Mutating a helical minibinder against an NAD(P)H-binding protein

The starting design is a 66-residue minibinder with two helices joined by a loop. Its target is an NAD(P)H-binding protein from Sphingomonadales, possibly a single domain of that protein, and the design has no reliably predicted position on it. Every structure and binding outcome here is computed, and none comes from an experiment.

Target sequence: MRIVMTGATGLVGGLLVHKLGEHDLSLVGRRPVADAPVRTKQLVGPIADWPKLVSQSSFDVAICCLGTTIRAAGSRVAFAAVDRDAVADFAAAARAAGARQFLMVSSVGASPEARNFYLKTKGEAEAAAQAAGFEQLDIFRPGLLRGHRTGKHRPGEAFMMAVSPITDLLTPHVFDQYRSIAAETVACAIAASIGREGSNTRILENRDMLRLAGIR

Starting design: GKKEKEKMKKAIIRIMALMRLVEALGNLYIEKEAKKKGLSKEEVEDEKNLLKDIRKQIDKKAKKLL

Folding the sequences together gives this model.
Amino acid sequence: MRIVMTGATGLVGGLLVHKLGEHDLSLVGRRPVADAPVRTKQLVGPIADWPKLVSQSSFDVAICCLGTTIRAAGSRVAFAAVDRDAVADFAAAARAAGARQFLMVSSVGASPEARNFYLKTKGEAEAAAQAAGFEQLDIFRPGLLRGHRTGKHRPGEAFMMAVSPITDLLTPHVFDQYRSIAAETVACAIAASIGREGSNTRILENRDMLRLAGIR
Amino acid sequence: GKKEKEKMKKAIIRIMALMRLVEALGNLYIEKEAKKKGLSKEEVEDEKNLLKDIRKQIDKKAKKLL
Repeated sequence: MRIVMTGATGLVGGLLVHKLGEHDLSLVGRRPVADAPVRTKQLVGPIADWPKLVSQSSFDVAICCLGTTIRAAGSRVAFAAVDRDAVADFAAAARAAGARQFLMVSSVGASPEARNFYLKTKGEAEAAAQAAGFEQLDIFRPGLLRGHRTGKHRPGEAFMMAVSPITDLLTPHVFDQYRSIAAETVACAIAASIGREGSNTRILENRDMLRLAGIR
Repeated sequence: GKKEKEKMKKAIIRIMALMRLVEALGNLYIEKEAKKKGLSKEEVEDEKNLLKDIRKQIDKKAKKLL
């Protein structure tokens, strides 16, 4: 299948690009991906140019692994420009280029009604993808991503990780979607979902991704 | 029966009360870490809102069981 993908420099995206060897892969990004597989096409330019870059070809599937943090972006405005606005523009451009399936990485708890700004922004990005009108829309909402040993979590995340063993004893399976998940598992679940049957939107949480990756 | 359903409802209500306690303890932890790490008021608010969003999602799931 012809796949256009963005977010390949991220944790999940960086793993995913190496799982798509049977497909015709084009990467859209602000910088070249140094470790991209051989024969991967790269469409490099500022975010404002991404719709134009995508429009130069036709695609069957679009994958969005864009994600930053408010701290890494430097402000809430800069964060939303990437995690909401660029996602919306990429989804619209991919749909216009013929993509019928859109697979996106969001986050557990994402909602346009969320009080937390990060989760609200992710929810707004999901809504924009829904508005683009894909035949298949897969929204992956992982819990805490594991992949590198940087070790720093925000205080709320650290607290939930510390209390999760106790809360799991009292409320089995209630917190499954909030638990940590390997970025490799998320990437495997996305790869397994490419070309799926149906005409619907799916919300995939930790349990679904573990099942799709064959872990259980 | 009817007794078993009432026991289930009480257990669900206790779980919802537990989650509010977990949120309250988490907010105290966030305040302590904020002083230690020098977090801004905005960052503290976002961390507390994360815990509140999680608790509200759990409440929604629990209410469907009642």

Each variant is compared with the parent sequence, meaning the best design so far. Residues numbered up to 66 in this discussion belong to the binder, and those with higher numbers belong to the target.

Incorporating Leu25 to Tyr and Tyr29 to Phe, both in the first helix, is predicted to leave affinity about the same. The mutations add an aromatic ring with a hydroxyl at one site and remove a hydroxyl at the other. Neither design docks convincingly, so there are no contacts to interpret, and the starting design remains the parent.

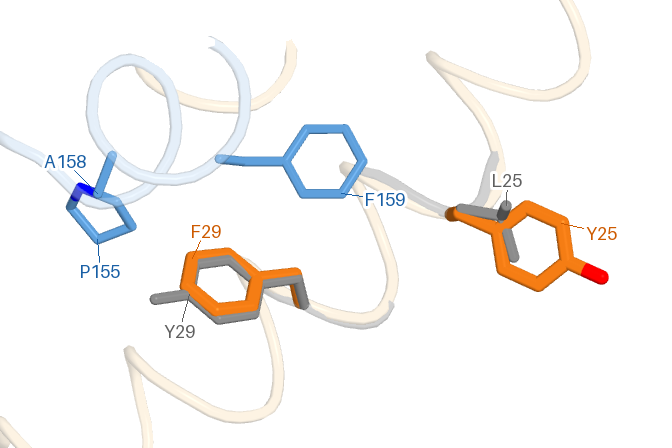
Leu25 to Tyr and Tyr29 to Phe near target Pro155, Ala158 and Phe159, with old side chains in gray, new ones in orange and target residues in blue. These views use one predicted model apiece and draw its polar contacts as dashes; only those that persist from model to model count as bonds in the text.

Between the parent and a variant carrying Asp46 to Asn and Lys52 to Arg, the better predicted binder is the variant. A defined pose now emerges, with both of these second-helix residues on the target. Asn46 packs against target Asn116, hydrogen bonds to it through its own backbone, and also bonds to the backbone of Phe117. An amide can donate hydrogen bonds as well as accept them, which may suit this site better than a carboxylate. Arg52 lies against target Arg115 despite their like charges. The two contributions cannot be separated, and both mutations are carried forward.

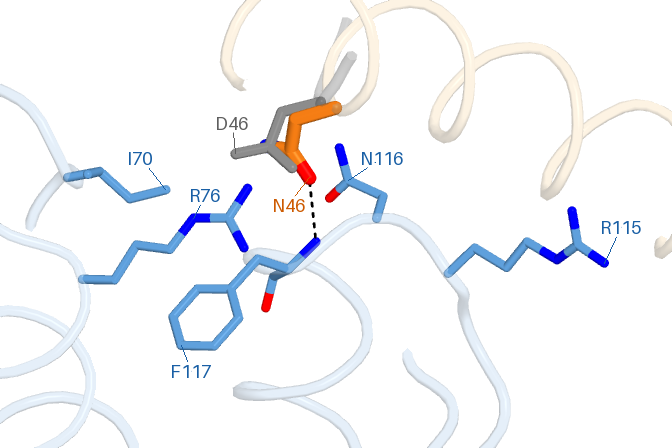
Asp46 to Asn beside target Arg115, Asn116 and Phe117.

In the presence of Ile15 to Phe and Glu31 to Leu, both in the first helix, predicted binding appears greatly enhanced. Ile15 touches Thr171 and Val174 in a target loop, whereas Phe15 packs against Thr171, Pro172 and Phe175. Proline and phenylalanine are natural partners for an aromatic ring. Binder Ile12 also gains Val174 and Phe175, and Leu18 gains Thr167, although Met19, Asn46 and Leu51 lose some packing. Position 31 makes no lasting contact in either form. The ring is thus the more visible explanation, but an indirect effect of Leu31 is possible. Both mutations join the parent.

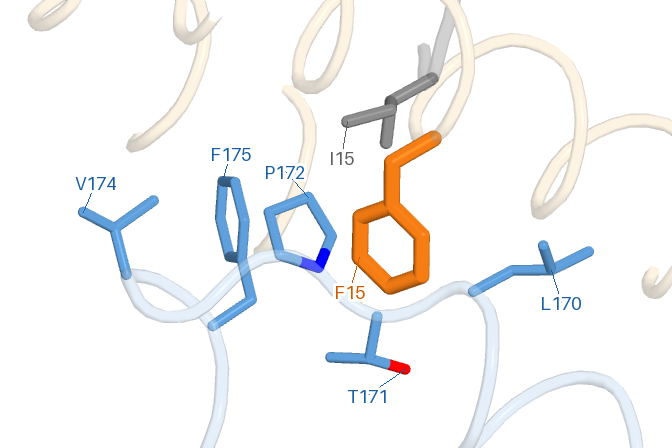
Ile15 to Phe among target Thr171, Pro172, Val174 and Phe175.

Incorporating Ala62 to Leu, late in the second helix, is expected to reduce affinity. The alanine only grazes target Phe175. The leucine reaches Leu170 and Thr171, but the binder shifts: Ile12 leaves Val174 and Phe175, and Phe15 exchanges Thr171 for Thr167 and Leu170. The extra bulk seems to disturb a better arrangement of its neighbors, and Ala62 is retained.

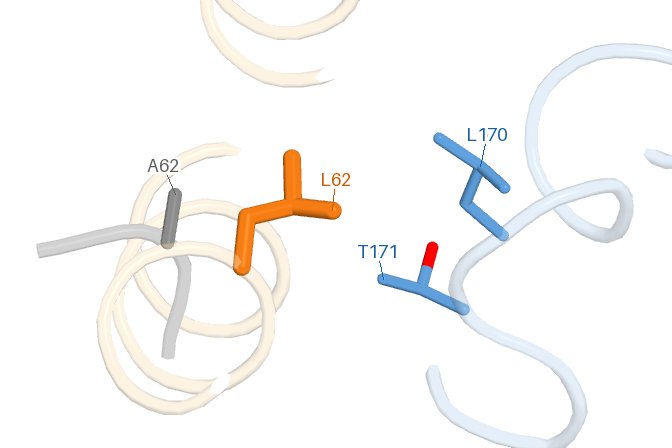
Ala62 to Leu near target Leu170 and Thr171, with the parent superimposed on the variant's pose.

When the parent is compared with a variant combining Lys61 to Trp and Ala62 to Ile, the predictions favor the parent by a wide margin. Lys61 hydrogen bonds to the backbone of target Val174 and packs against Phe175, while the variant has no dependable pose. Replacing a flexible hydrogen bond donor with a rigid ring could be responsible, as could crowding at position 62. Neither mutation is kept.

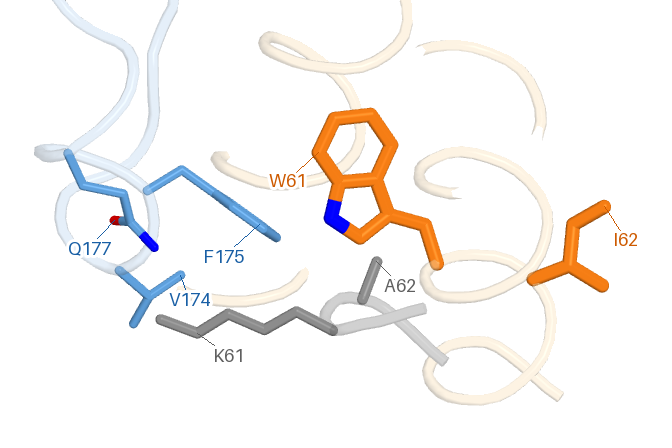
Lys61 to Trp and Ala62 to Ile, overlaid on the parent's pose near target Val174, Phe175 and Gln177.

With Glu47 to Met and Ala62 to Phe in the second helix, modelled binding appears sharply diminished. Glu47 packs against target Arg154 and Pro155, forms a salt bridge with Arg154 and accepts a hydrogen bond from the backbone of Gly156, near the start of a target helix. Methionine lacks the carboxylate for these polar interactions, and the variant finds no settled position. Because position 62 grows too, the loss cannot be assigned to Met47 alone. The parent stands.

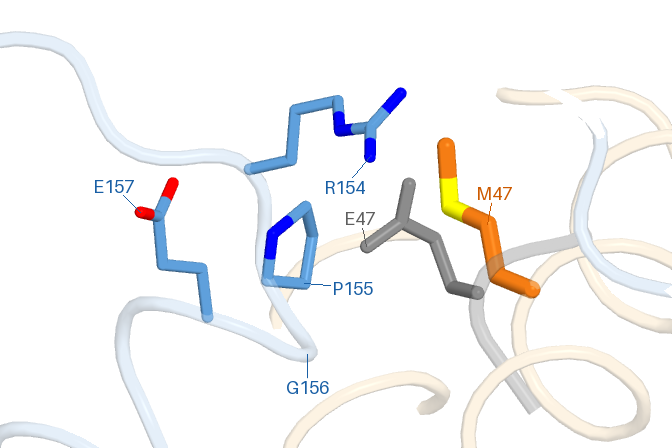
Glu47 to Met, overlaid on the parent's pose beside target Arg154, Pro155, Gly156 and Glu157.

Incorporating Lys56 to Glu in the second helix is predicted to boost affinity. The lysine has no consistent partner on the target, but the glutamate forms a salt bridge with Arg115. Binder Asp53 now pairs with the same arginine, Glu43 pairs with Arg154, and Asn46 regains its packing on Asn116, while Leu18 loses Thr167. Reversing the charge probably makes this face of the helix a better match for the positive Arg115 loop. Glu56 is carried forward.

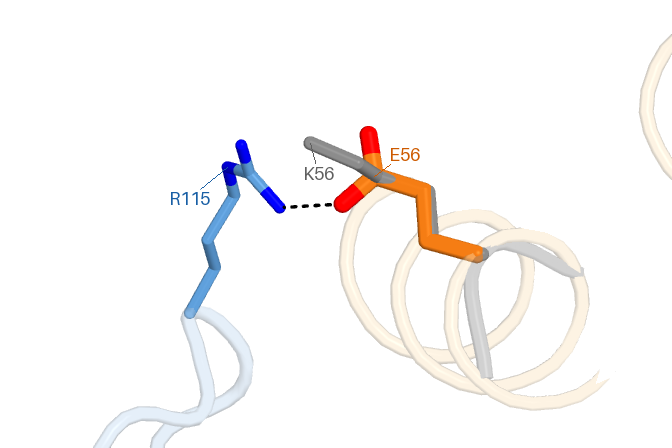
Lys56 to Glu beside target Arg115.

Of the parent and the Val22 to Ala variant, the stronger binder is expected to be the parent. Val22, in the first helix, packs against target Phe159, which the shorter alanine scarcely reaches. A new contact between binder Leu50 and target Met160 apparently does not make up for the lost hydrophobic surface, so the valine stays.

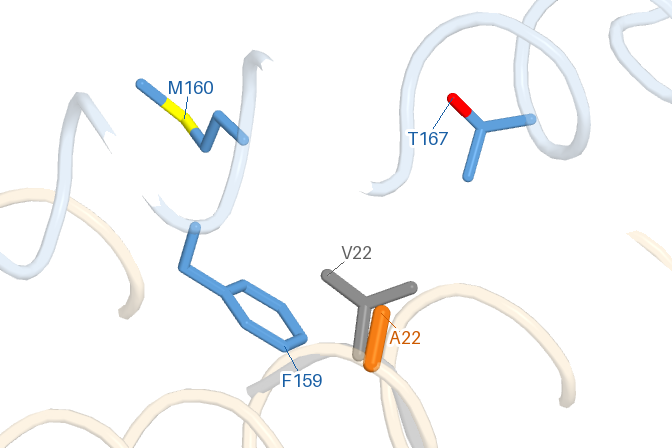
Val22 to Ala near target Phe159, Met160 and Thr167.

In the presence of Val22 to Ile, computed binding appears essentially unaffected. The isoleucine packs against target Thr167 in place of Phe159, exchanging one contact for another. Taken with the alanine result, this suggests that the site needs enough nonpolar bulk to reach the target but gains nothing from one more carbon. The parent keeps Val22.

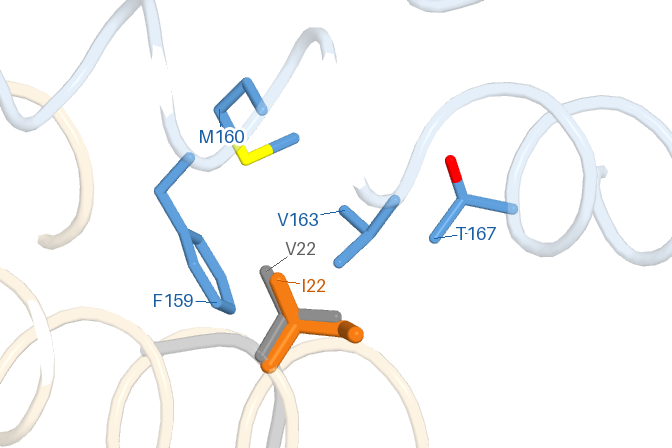
Val22 to Ile near target Phe159, Met160, Val163 and Thr167.

Incorporating Leu50 to Asn in the second helix is predicted to reduce affinity severely. Leu50 spans two parts of the target, touching Asn116 and Leu119 on one side and Gly156 on the other. Asn50 packs against and hydrogen bonds to Asn116 but reaches neither of the others. Binder Asn46 also loses its packing and a hydrogen bond with Asn116, and the Glu43 salt bridge disappears. A small polar group seems a poor substitute for a side chain that fills this space, and the mutation is dropped.

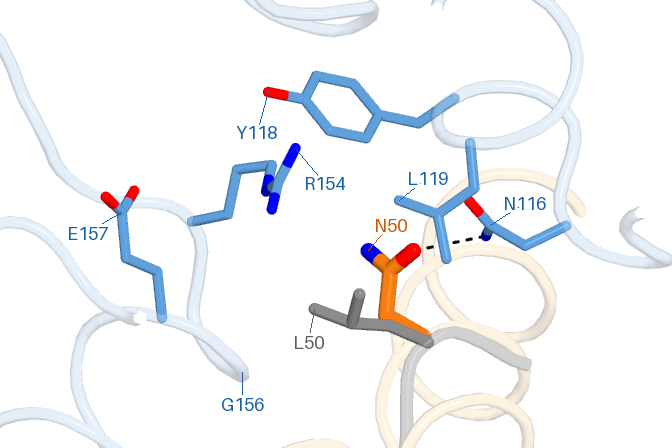
Leu50 to Asn among target Asn116, Leu119 and Gly156.

Between the parent and the Asp53 to Tyr variant, the parent is by far the better predicted binder. Asp53, in the second helix, hydrogen bonds to the backbone of target Arg115 and Asn116, forms a salt bridge with Arg115, and packs against Ala114, Arg115 and Leu119. A compact carboxylate is well suited to accepting hydrogen bonds from a loop's backbone. The large, neutral tyrosine presumably cannot reproduce this network, and the variant has no reliable pose. Asp53 stays.

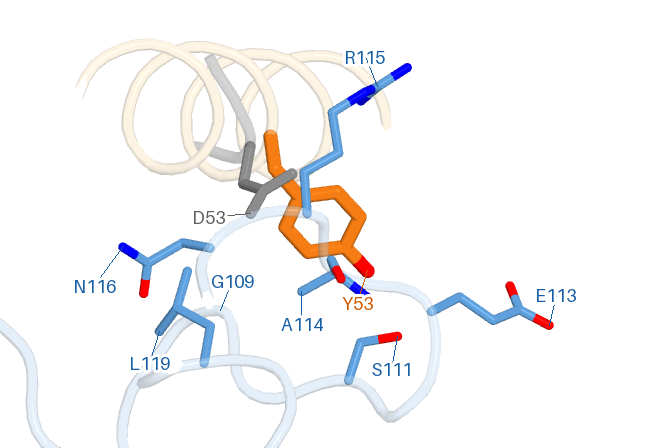
Asp53 to Tyr, overlaid on the parent's pose beside target Ala114, Arg115, Asn116 and Leu119.

In the presence of Ile58 to Phe, predicted binding appears diminished. Both side chains pack against target Phe175 and Tyr178 from the second helix, so the ring adds no new partner. Around it, binder Leu65 gains Phe175, but Phe15 trades that residue for Leu170, Lys61 loses its hydrogen bond to Val174, and Glu43 loses its salt bridge. The ring may crowd a cluster that isoleucine already fills, and it is not adopted.

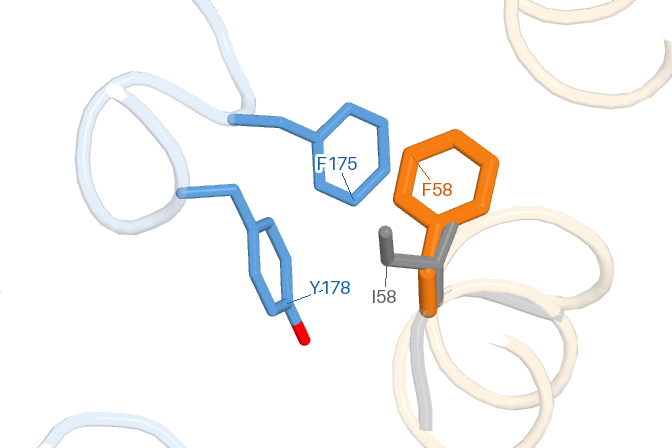
Ile58 to Phe against target Phe175 and Tyr178.

Incorporating Arg52 to Tyr together with Ala62 to Val is expected to lower affinity greatly. Tyr52 keeps the packing on target Arg115 and replaces a like-charge encounter with a hydrogen bond, which does not explain the decline. Val62 only brushes Thr171, while binder Ile12 loses Val174 and Phe175, and Phe15 loses Pro172. The resemblance to the Leu62 variant points toward position 62, though it does not clear Tyr52. Both mutations are set aside.

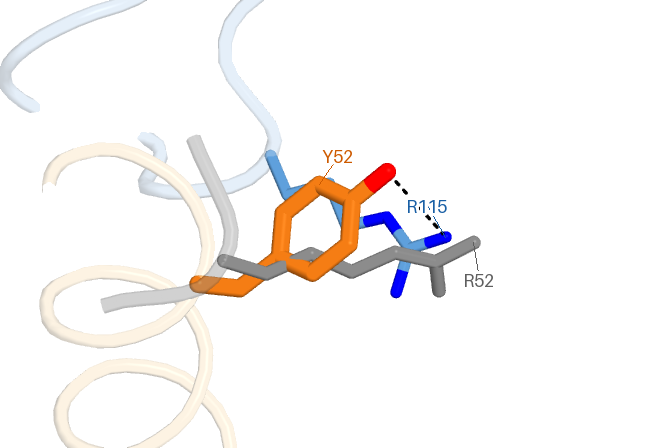
Arg52 to Tyr beside target Arg115.

Of the parent and the Leu50 to Tyr variant, the better binder is predicted to be the variant. Tyr50 preserves the leucine's contacts with target Asn116, Leu119 and Gly156 and extends to Glu157, while binder Leu51 gains Gly156. The gain comes even though Glu43 and Glu47 lose their salt bridges to Arg154 and Leu39 loses its packing on Pro155. As the asparagine result suggests, filling this space seems to matter, and the ring covers more of it. Tyr50 enters the parent sequence.

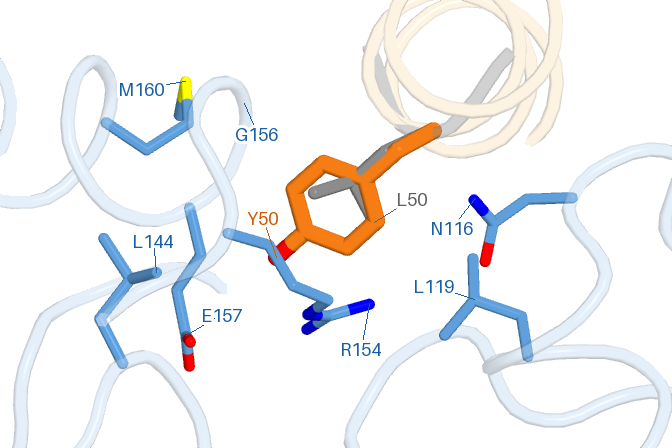
Leu50 to Tyr among target Asn116, Leu119, Gly156 and Glu157.

With Leu39 to Tyr in the connecting loop and Glu42 to Lys early in the second helix, modelled binding appears little changed. Leu39 hardly touches target Pro155, whereas Tyr39 packs against both Pro155 and Arg71. Lys42 lies closer against target Arg76 than the glutamate does, but brings two positive charges together. Added packing and repulsion may cancel, or both sites may matter little. The parent is unchanged.

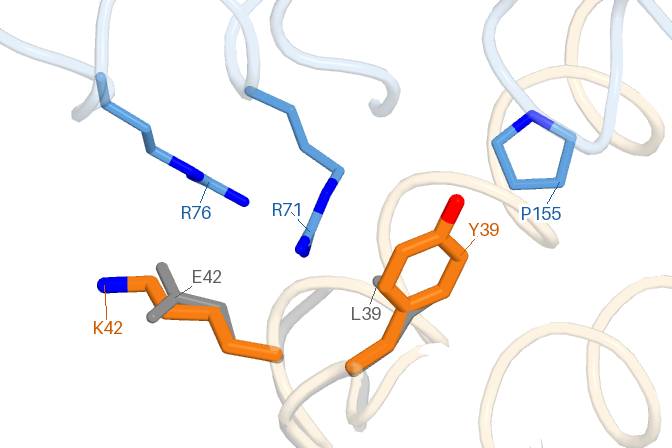
Leu39 to Tyr and Glu42 to Lys near target Arg71, Arg76 and Pro155.

Incorporating Asp53 to Leu is predicted to cause a large drop in affinity. Leucine is close to aspartate in shape and packs against target Asn116 and Leu119, but it makes neither the backbone hydrogen bonds nor the Arg115 salt bridge. Binder Asn46 also loses its hydrogen bonds to Asn116, and Val22 leaves Phe159. Together with the tyrosine result, this implies that the loop needs the carboxylate's chemistry and that packing is no replacement. Asp53 is retained.

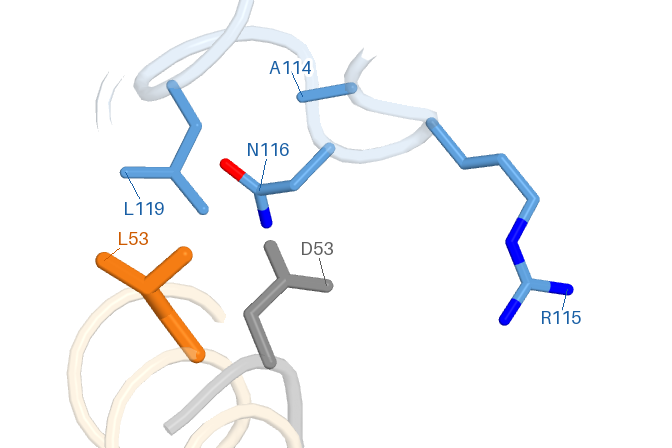
Asp53 to Leu beside target Ala114, Arg115, Asn116 and Leu119.

Between the parent and a variant with Ala11 to Phe and Ala62 to Val, the predictions strongly favor the parent. Ala11, in the first helix, grazes target Pro172, while Phe11 packs against Thr171. Val62 makes only a faint contact with Val174. Again Ile12 loses Val174 and Phe175, and Phe15 loses Pro172, despite gains elsewhere by Met19, Glu47 and Leu51. Either enlarged side chain could be displacing the first helix from the target loop, and neither is kept.

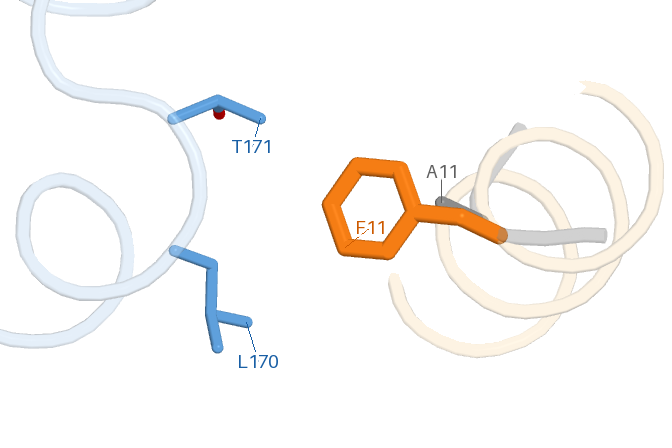
Ala11 to Phe near target Leu170 and Thr171, with the parent superimposed on the variant's pose.

The best design overall carries six mutations: Ile15 to Phe, Glu31 to Leu, Asp46 to Asn, Leu50 to Tyr, Lys52 to Arg and Lys56 to Glu. It is predicted to bind far better than the starting design, with a confidently modelled interface.

Final design: GKKEKEKMKKAIIRFMALMRLVEALGNLYILKEAKKKGLSKEEVENEKNYLRDIREQIDKKAKKLL

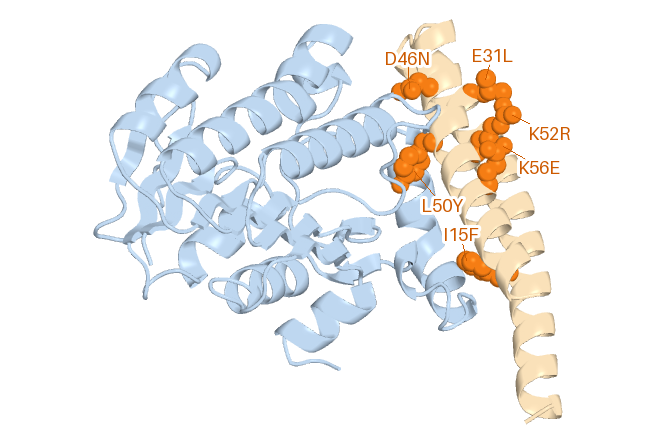
The final complex, with the target in pale blue, the binder in pale orange and side chains that differ from the start as orange spheres.

The predictions favor a binder that meets three regions of this target. At the Arg115 and Asn116 loop, they favor polar residues: aspartate at position 53 to bond with the backbone, glutamate at 56 to pair with the arginine, and asparagine at 46, though it is tested only alongside Arg52. At the helix beginning near Pro155, they favor a large side chain such as Tyr50 reaching across to Leu119, flanked by the backbone hydrogen bond of Glu47 and by valine-sized or slightly larger nonpolar bulk at position 22. Around Pro172, Val174, Phe175 and Tyr178, they favor a close hydrophobic fit from Ile12, Phe15 and Ile58, with Lys61 bonding to the target backbone.

The changes the predictions disfavor are losing the carboxylate at 53, placing a small polar residue at 50, shrinking 22 and putting a ring at 58. Position 62 is best left as alanine, since every variant that enlarges it is predicted to bind more weakly, although only leucine is tested alone.